# Reading a minibinder interface on an RNase H domain

The target is an RNase H type-1 domain-containing protein from Moorena, and the sequence here may be just one domain of it.

Target sequence: MTDKSNNLAIIHFDGVSKKRTNQSACAAIIQYQGEVYPVSQYLGFTTQNQTEYMGLILGLQKTLKLGAKQAKIYGDCEVVINQLHGDYMVKNNNLVTFHTRAKTLLDKLDFYELIWINKTQNLEADQLANDCIDLEKSQK

The site is mostly helical, bordered by strands and loops, and mixes hydrophobic side chains with polar and charged ones. Facing it is a helical minibinder of 91 residues.

Starting binder: SPTEEDKEEFAQYARGQVALALLSEEDATPVIGNFENRVRSLKEQGLPKDFLEEAIKKVKEILADNKRKGAPEEKLEIVRKFIEILKKFAQ

Here is the predicted structure of the unmutated complex.
Amino acid sequence: MTDKSNNLAIIHFDGVSKKRTNQSACAAIIQYQGEVYPVSQYLGFTTQNQTEYMGLILGLQKTLKLGAKQAKIYGDCEVVINQLHGDYMVKNNNLVTFHTRAKTLLDKLDFYELIWINKTQNLEADQLANDCIDLEKSQK
Amino acid sequence: SPTEEDKEEFAQYARGQVALALLSEEDATPVIGNFENRVRSLKEQGLPKDFLEEAIKKVKEILADNKRKGAPEEKLEIVRKFIEILKKFAQ
């Protein structure tokens, strides 16, 4: 065991969906073992809730690849957080597969907490997603 | 109208599943399989042909965009599988 035996990852995830321009991107920022791992992906046009789910999925995929077995996960999308807590039913067929994929990844962790936060507490993840959209615009 | 909303919703469902499959780095296969099963079920329930045609149009736009940007062939093949499924049920 190393001097830094913290196996807990801190994940902040977000999604930005711009309906006016049909542009969406997701992002996550993972803090694990003293390092910071920003990840983002351009998605084209997805709905806001789909985009938020994909931010979580992207963050979880990176976290699992890093070898983390425990995570505290922060997001500002009430729908995503409450559906994964079981407080909201997932009746929308456009969200069921995203919910199932997220649950599959969460179940690979030994422990996790999903924590809803205010959007003003998630600005870095939000900016990362917006930067991803801006980069895509500049490469047109 | 409700019919136009339903067509847009189906097209958005299809685009969302393509995006999820492309994001799923190690395993897009379950996403593609779930998509095919859902489209089959909807077709059995009377999903209109023009809904499928609109979704094909939208997913082809995704394919063209990824080709233009030099996406790996592996990713292009994922998008093509969605188009093949939609075309199968649009017949």

Every verdict on binding here comes from computed structures, with no experimental measurement behind it. Each candidate is made from, and compared with, the best design so far, called the template. Mutations carry forward only when a candidate becomes the template.

## Y13R

Binder Y13, in helix 1, rests against target N94. What happens with arginine in its place?

Result: The modelled interface deteriorates sharply, and the binder cannot be placed reliably. A flexible, charged chain is probably a poor substitute for the flat ring.

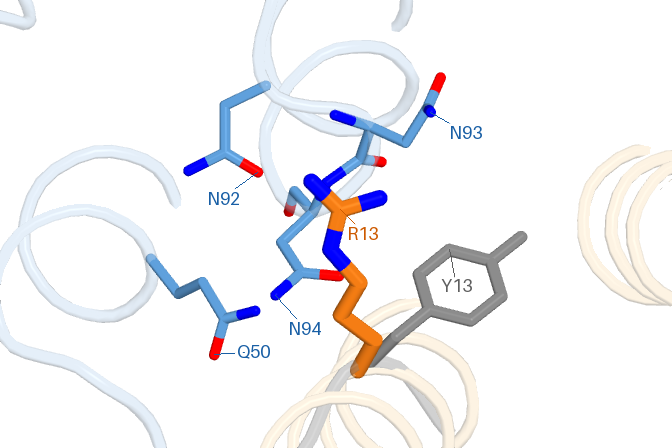
Y13R overlaid on the template's pose near target Q50 and N92–N94, with the old side chain gray, the new one orange and target residues blue. Dashes in these pictures mark polar contacts in a single prediction; a bond that most other predictions lack is treated as absent in the text.

## L20F

L20, also in binder helix 1, touches target T97 and F98. How does the larger phenylalanine fare?

Result: The modelled interface deteriorates. F20 additionally reaches target M54, I57 and R101, but hydrogen bonds rearrange, and those from binder Q12 to target F45 and binder L23 to target Q61 disappear. The ring may nudge the helix out of position.

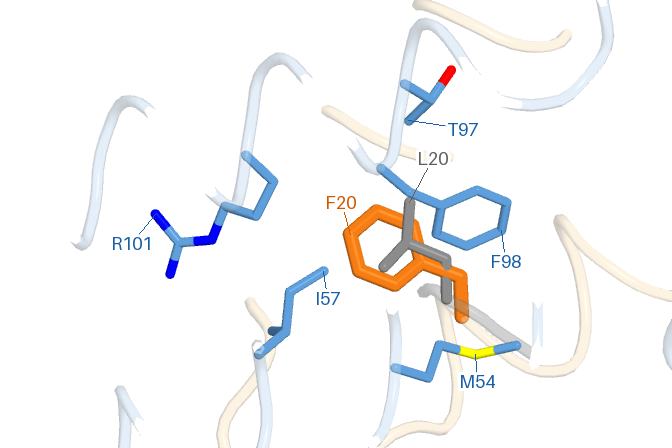
L20F among target M54, I57, T97, F98 and R101.

## Q12Y

In helix 1, binder Q12 lies against target F45 and T47, hydrogen bonding to Q50 and the F45 backbone. What does tyrosine do here?

Result: The modelled interface deteriorates. Y12 retains only the packing with F45, suggesting that a bulky ring cannot reproduce the amide's bonding geometry.

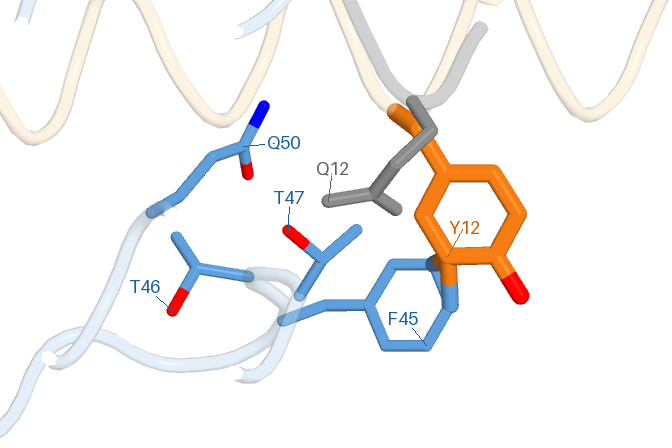
Q12Y beside target F45, T46, T47 and Q50.

## E9Y/Q12N

Binder E9, in helix 1, grazes target N94, while binder Q12 engages F45, T47 and Q50. What if the first becomes aromatic and the second shorter?

Result: There is a large deterioration in the modelled interface. Y9 hydrogen bonds to target N92 and N94, while N12 keeps only its F45 packing. The losses may outweigh the gains, though the mutations' effects cannot be separated.

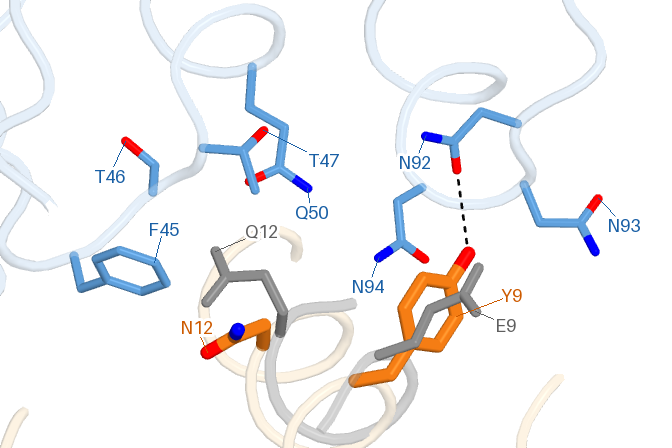
E9Y/Q12N with target F45–T47, Q50 and N92–N94.

## L23F

Binder L23, at the end of helix 1, nestles among target Q41, M54, I57 and L58, its backbone hydrogen bonded to Q61. How does a ring suit this pocket?

Result: The modelled interface deteriorates severely, leaving no dependable binding arrangement. Phenylalanine is plausibly too large or rigid for the space.

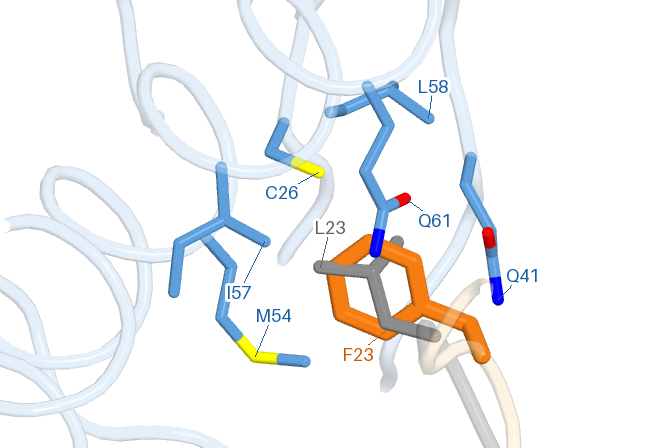
L23F among target Q41, M54, I57, L58 and Q61.

## G16V

G16, in binder helix 1, makes only glancing contact with target T46, Q50 and F98. What comes of adding a side chain?

Result: The modelled interface deteriorates greatly, and no trustworthy complex emerges. Glycine may allow a close approach that branched valine blocks.

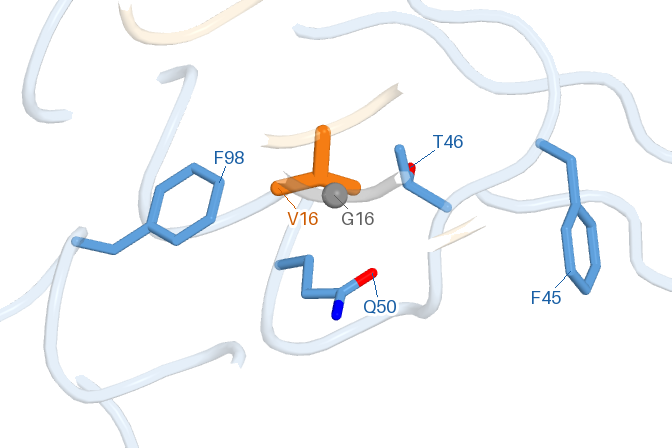
G16V facing target F45, T46, Q50 and F98.

## L20Y/D65V

Binder L20 contacts target T97 and F98, and binder D65, in helix 3, sits near the similarly negative target E136. What follows from enlarging one and neutralizing the other?

Result: The modelled interface deteriorates steeply, with the binder's position uncertain. Crowding at position 20 would agree with L20F, but D65V may also contribute.

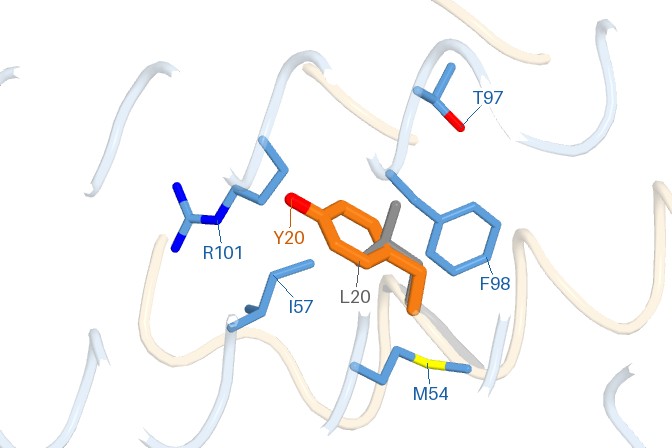
L20Y overlaid on the template's pose near target M54, I57, T97, F98 and R101.

## N34D

Binder N34, in helix 2, only brushes target T97. Does a negative charge of similar shape make a difference?

Result: The modelled interface improves, and this candidate becomes the template. D34 still only brushes T97, so direct contacts do not explain the gain.

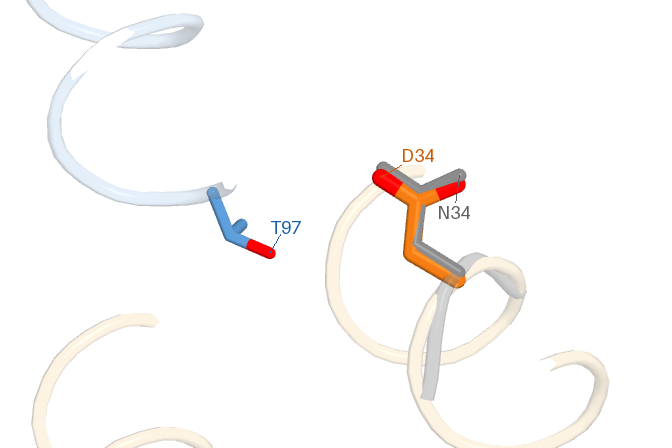
N34D beside target T97.

## R38E

Further along helix 2, binder R38 leans on target N93. What does reversing its charge do?

Result: The modelled interface deteriorates, although E38 hydrogen bonds to N93. That bond may not compensate for the packing of arginine's long side chain.

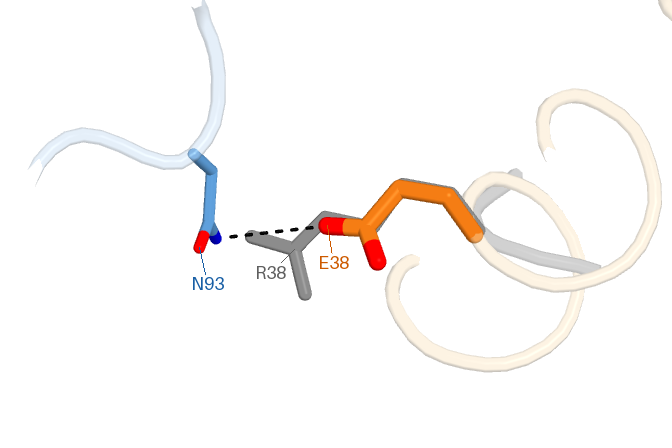
R38E beside target N93.

## Q12Y/S24Q

Binder Q12 hydrogen bonds to target F45 and Q50, while S24, in the loop after helix 1, skims target Q61 and R101. How do larger residues at both positions fare?

Result: The modelled interface deteriorates heavily. Y12 touches F45 and T47 without hydrogen bonding. Q24 bonds to R101, but binder D27 loses its salt bridge and packing there, hinting at competition for the arginine.

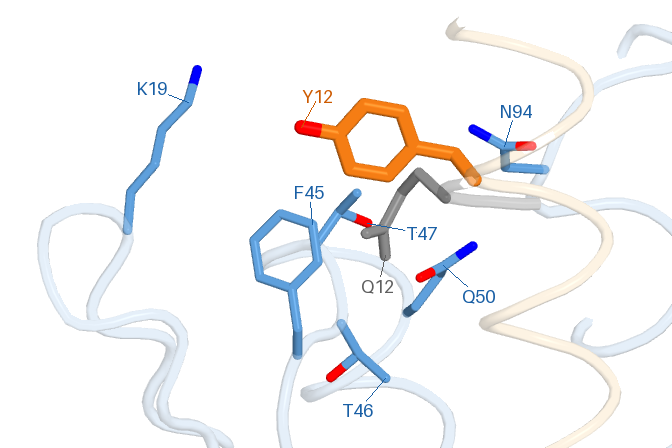
Q12Y with target K19, F45–T47, Q50 and N94.

## D27V

Binder loop residue D27 lies against target R101 and forms a salt bridge with it. What happens with nonpolar valine?

Result: A large deterioration of the modelled interface follows. V27 hardly reaches target Q61 or R101, and among other shifts, binder L23 loses its contacts with target L58 and Q61. The charge pair probably steadies the loop in this template.

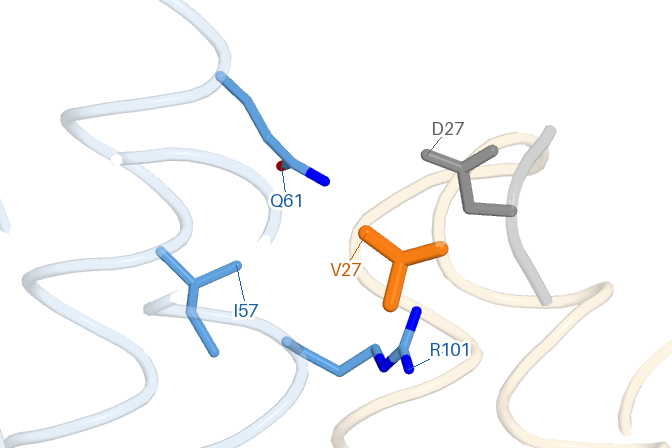
D27V near target I57, Q61 and R101.

## Y13K

Binder Y13 lays its ring against target N94. Can lysine take on that role?

Result: The modelled interface deteriorates drastically, with no reliable placement of the binder. Together with Y13R, this suggests a need for the ring, an intolerance of positive charge, or both.

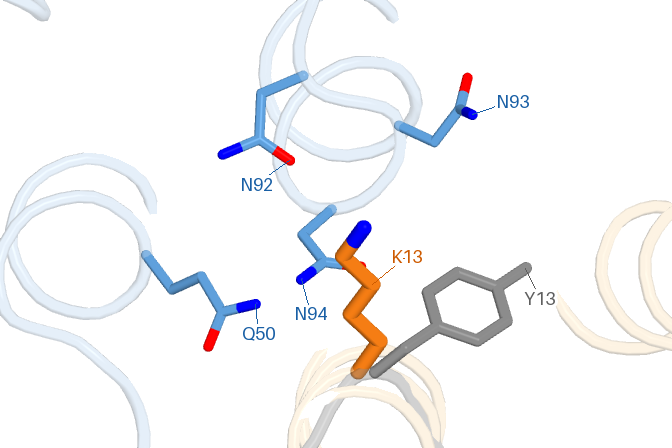
Y13K overlaid on the template's pose near target Q50 and N92–N94.

## L23F on the N34D template

Binder L23 still sits among target Q41, M54, I57 and L58. How does phenylalanine behave with N34D present?

Result: Again the modelled interface deteriorates sharply. F23 extends to target C26 and L43, but binder Q12 loses its hydrogen bonds and binder D27 its packing with target R101. Accommodating the ring seems to disturb distant contacts.

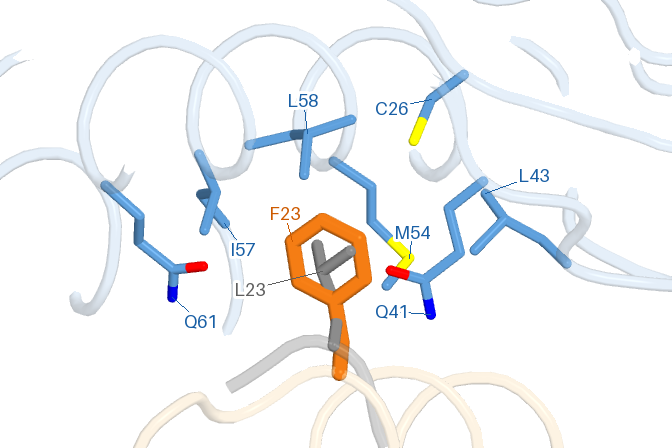
L23F with target C26, Q41, L43, M54, I57, L58 and Q61.

## K69V

In helix 3, binder K69 touches target E136 and forms a salt bridge with it. What does a short, uncharged side chain change?

Result: The modelled interface deteriorates greatly. V69 still touches E136 but cannot pair with its charge, and binder Q12 leaves target F45 and T47 as other contacts form. The bridge may help orient the whole binder.

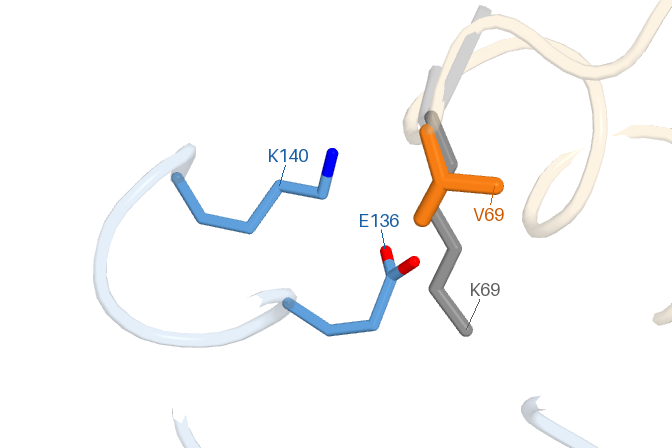
K69V near target E136 and K140, with the earlier binder overlaid on the new pose.

## L23I

Binder L23 contacts target Q41, M54, I57 and L58. Isoleucine is the same size but branches nearer the backbone, so does shape alone matter?

Result: The modelled interface deteriorates. I23 keeps the backbone bond to target Q61 but misses L58, and binder Q12 slips off target T47. Leucine's branching apparently fits better.

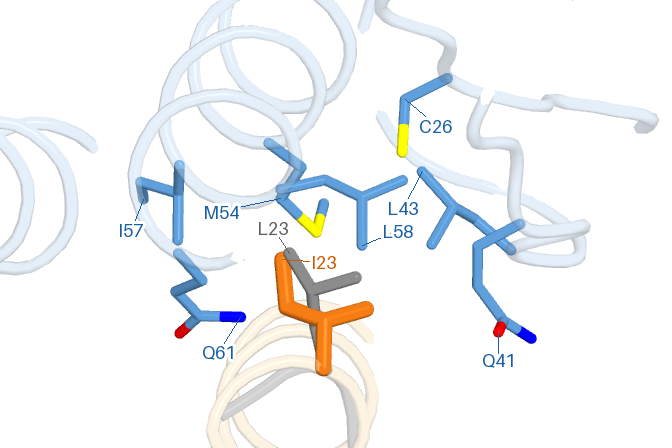
L23I among target Q41, M54, I57, L58 and Q61.

## A19I/D27E

Binder A19, in helix 1, touches target M54, and binder D27 pairs with target R101. What if both side chains grow?

Result: The modelled interface deteriorates by a wide margin. I19 adds target L43, and E27 bridges to target R101 and K108. However, binder Q12 loses its hydrogen bonds and binder L23 parts from target I57. Either mutation could be displacing helix 1.

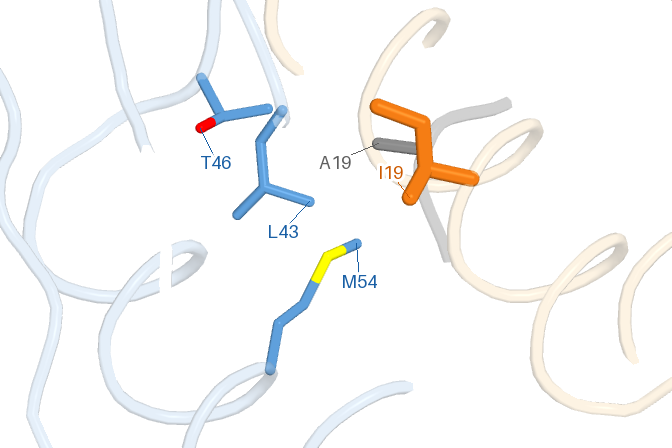
A19I beside target L43, T46 and M54.

## Q17M

Binder Q17, in helix 1, touches and hydrogen bonds to target T97. How does nonpolar methionine compare?

Result: The modelled interface improves greatly, and Q17M joins the template. M17 rests on T97 without the hydrogen bond. Binder Q12, A19 and V31 gain packing with target T46, L43 and T97 respectively, though Q12 loses its bond to Q50. Methionine may suit threonine's methyl group, and it is easier to bury than an amide.

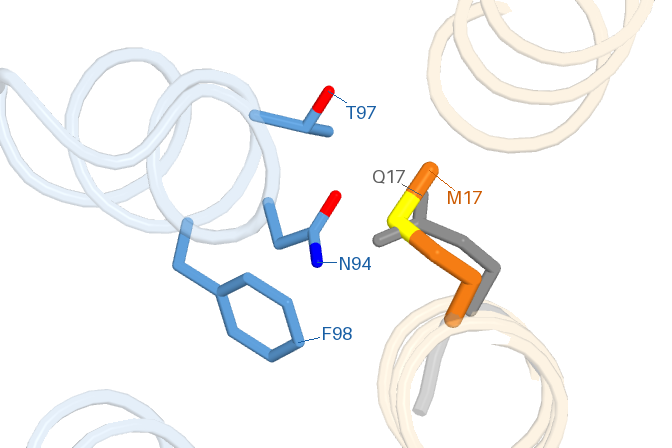
Q17M beside target N94, T97 and F98.

## Q12N/S24I

Binder Q12 now lies along target F45, T46 and T47, bonded to the F45 backbone, while binder S24 grazes target Q61 and R101. What do a shorter amide and a hydrophobic loop residue do together?

Result: The modelled interface improves, and both mutations enter the template. N12 touches F45 and T47, with a backbone hydrogen bond to target Q50, while I24 only skims target I57 and Q61. Binder E8 gains a salt bridge to target K19 and binder E25 engages Q61, although binder D27 releases R101. The benefit may be indirect, and neither mutation can be credited alone.

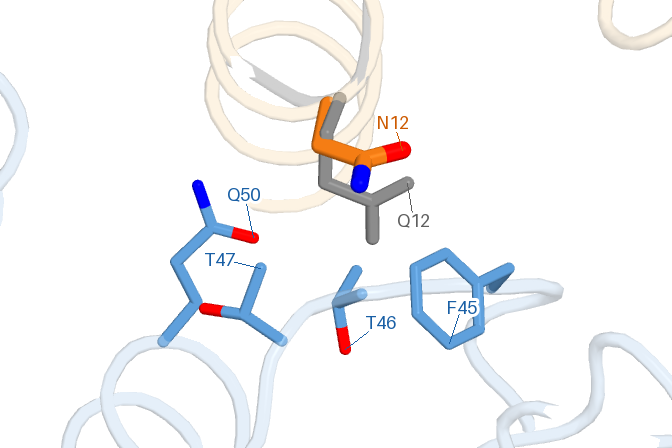
Q12N beside target F45, T46, T47 and Q50.

## E26Q/R38Y

Binder loop residue E26 now forms a salt bridge with target R101, and binder R38 touches target N93 and hydrogen bonds to N94. What happens when both become neutral?

Result: The modelled interface deteriorates. Q26 has no lasting target contact, and Y38 keeps only N93. Binder E8 also loses target K19, and binder N12 loses T47 and Q50. The missing polar links are a likely cause, with each mutation's share unresolved.

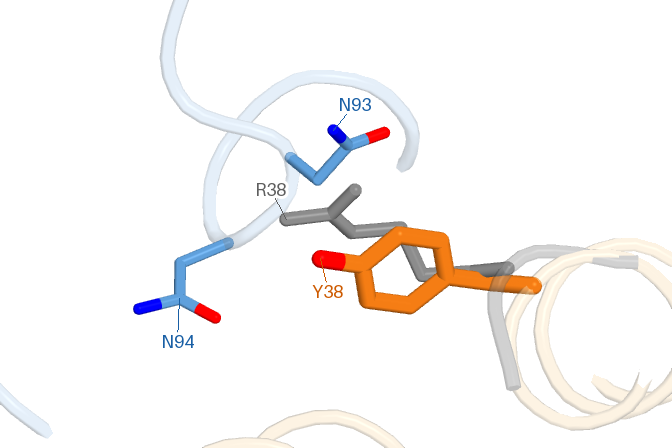
R38Y beside target N93 and N94.

## The resulting design

The best design carries Q12N/Q17M/S24I/N34D. Its modelled interface is greatly improved over the start and is predicted with confidence.

Final binder: SPTEEDKEEFANYARGMVALALLIEEDATPVIGDFENRVRSLKEQGLPKDFLEEAIKKVKEILADNKRKGAPEEKLEIVRKFIEILKKFAQ

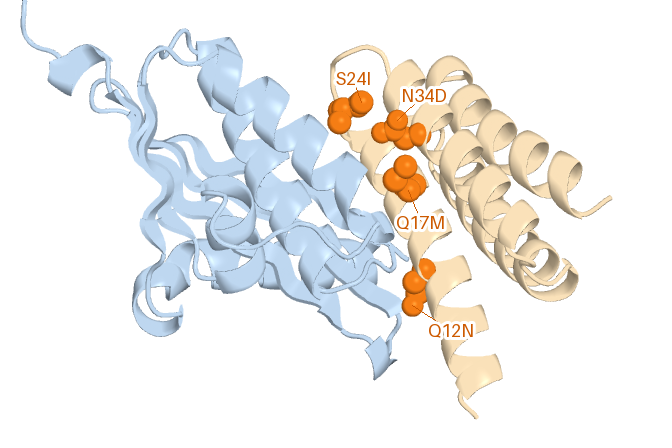
The whole final complex, with the target pale blue, the binder pale orange and side chains that differ from the start as orange spheres.

## What this target wants from a binder

The predictions favor a closely fitted helix 1 across target M54, I57, L58, T97 and F98. On the binder, that means leucines at 20 and 23, methionine at 17, tyrosine at 13 and glycine at 16. Alanine stays at 19, though its replacement is tested only in a pair. Position 12 favors an amide beside target F45 and Q50, with asparagine coming out ahead alongside S24I on the Q17M template.

Around this core, the models favor complementary charges: binder E8, E25 and E26 opposite target K19, K65 and R101, and binder K69 opposite target E136. In helix 2 they prefer aspartate at 34, near target T97, and arginine at 38, near target N93 and N94.

The predictions argue against aromatic rings at binder positions 12, 20 and 23, isoleucine at 23, valine at 16, positive residues at 13, and uncharged replacements for salt-bridging side chains. A larger residue often gains local contacts while costing others elsewhere, so each mutation is best judged across the whole modelled interface.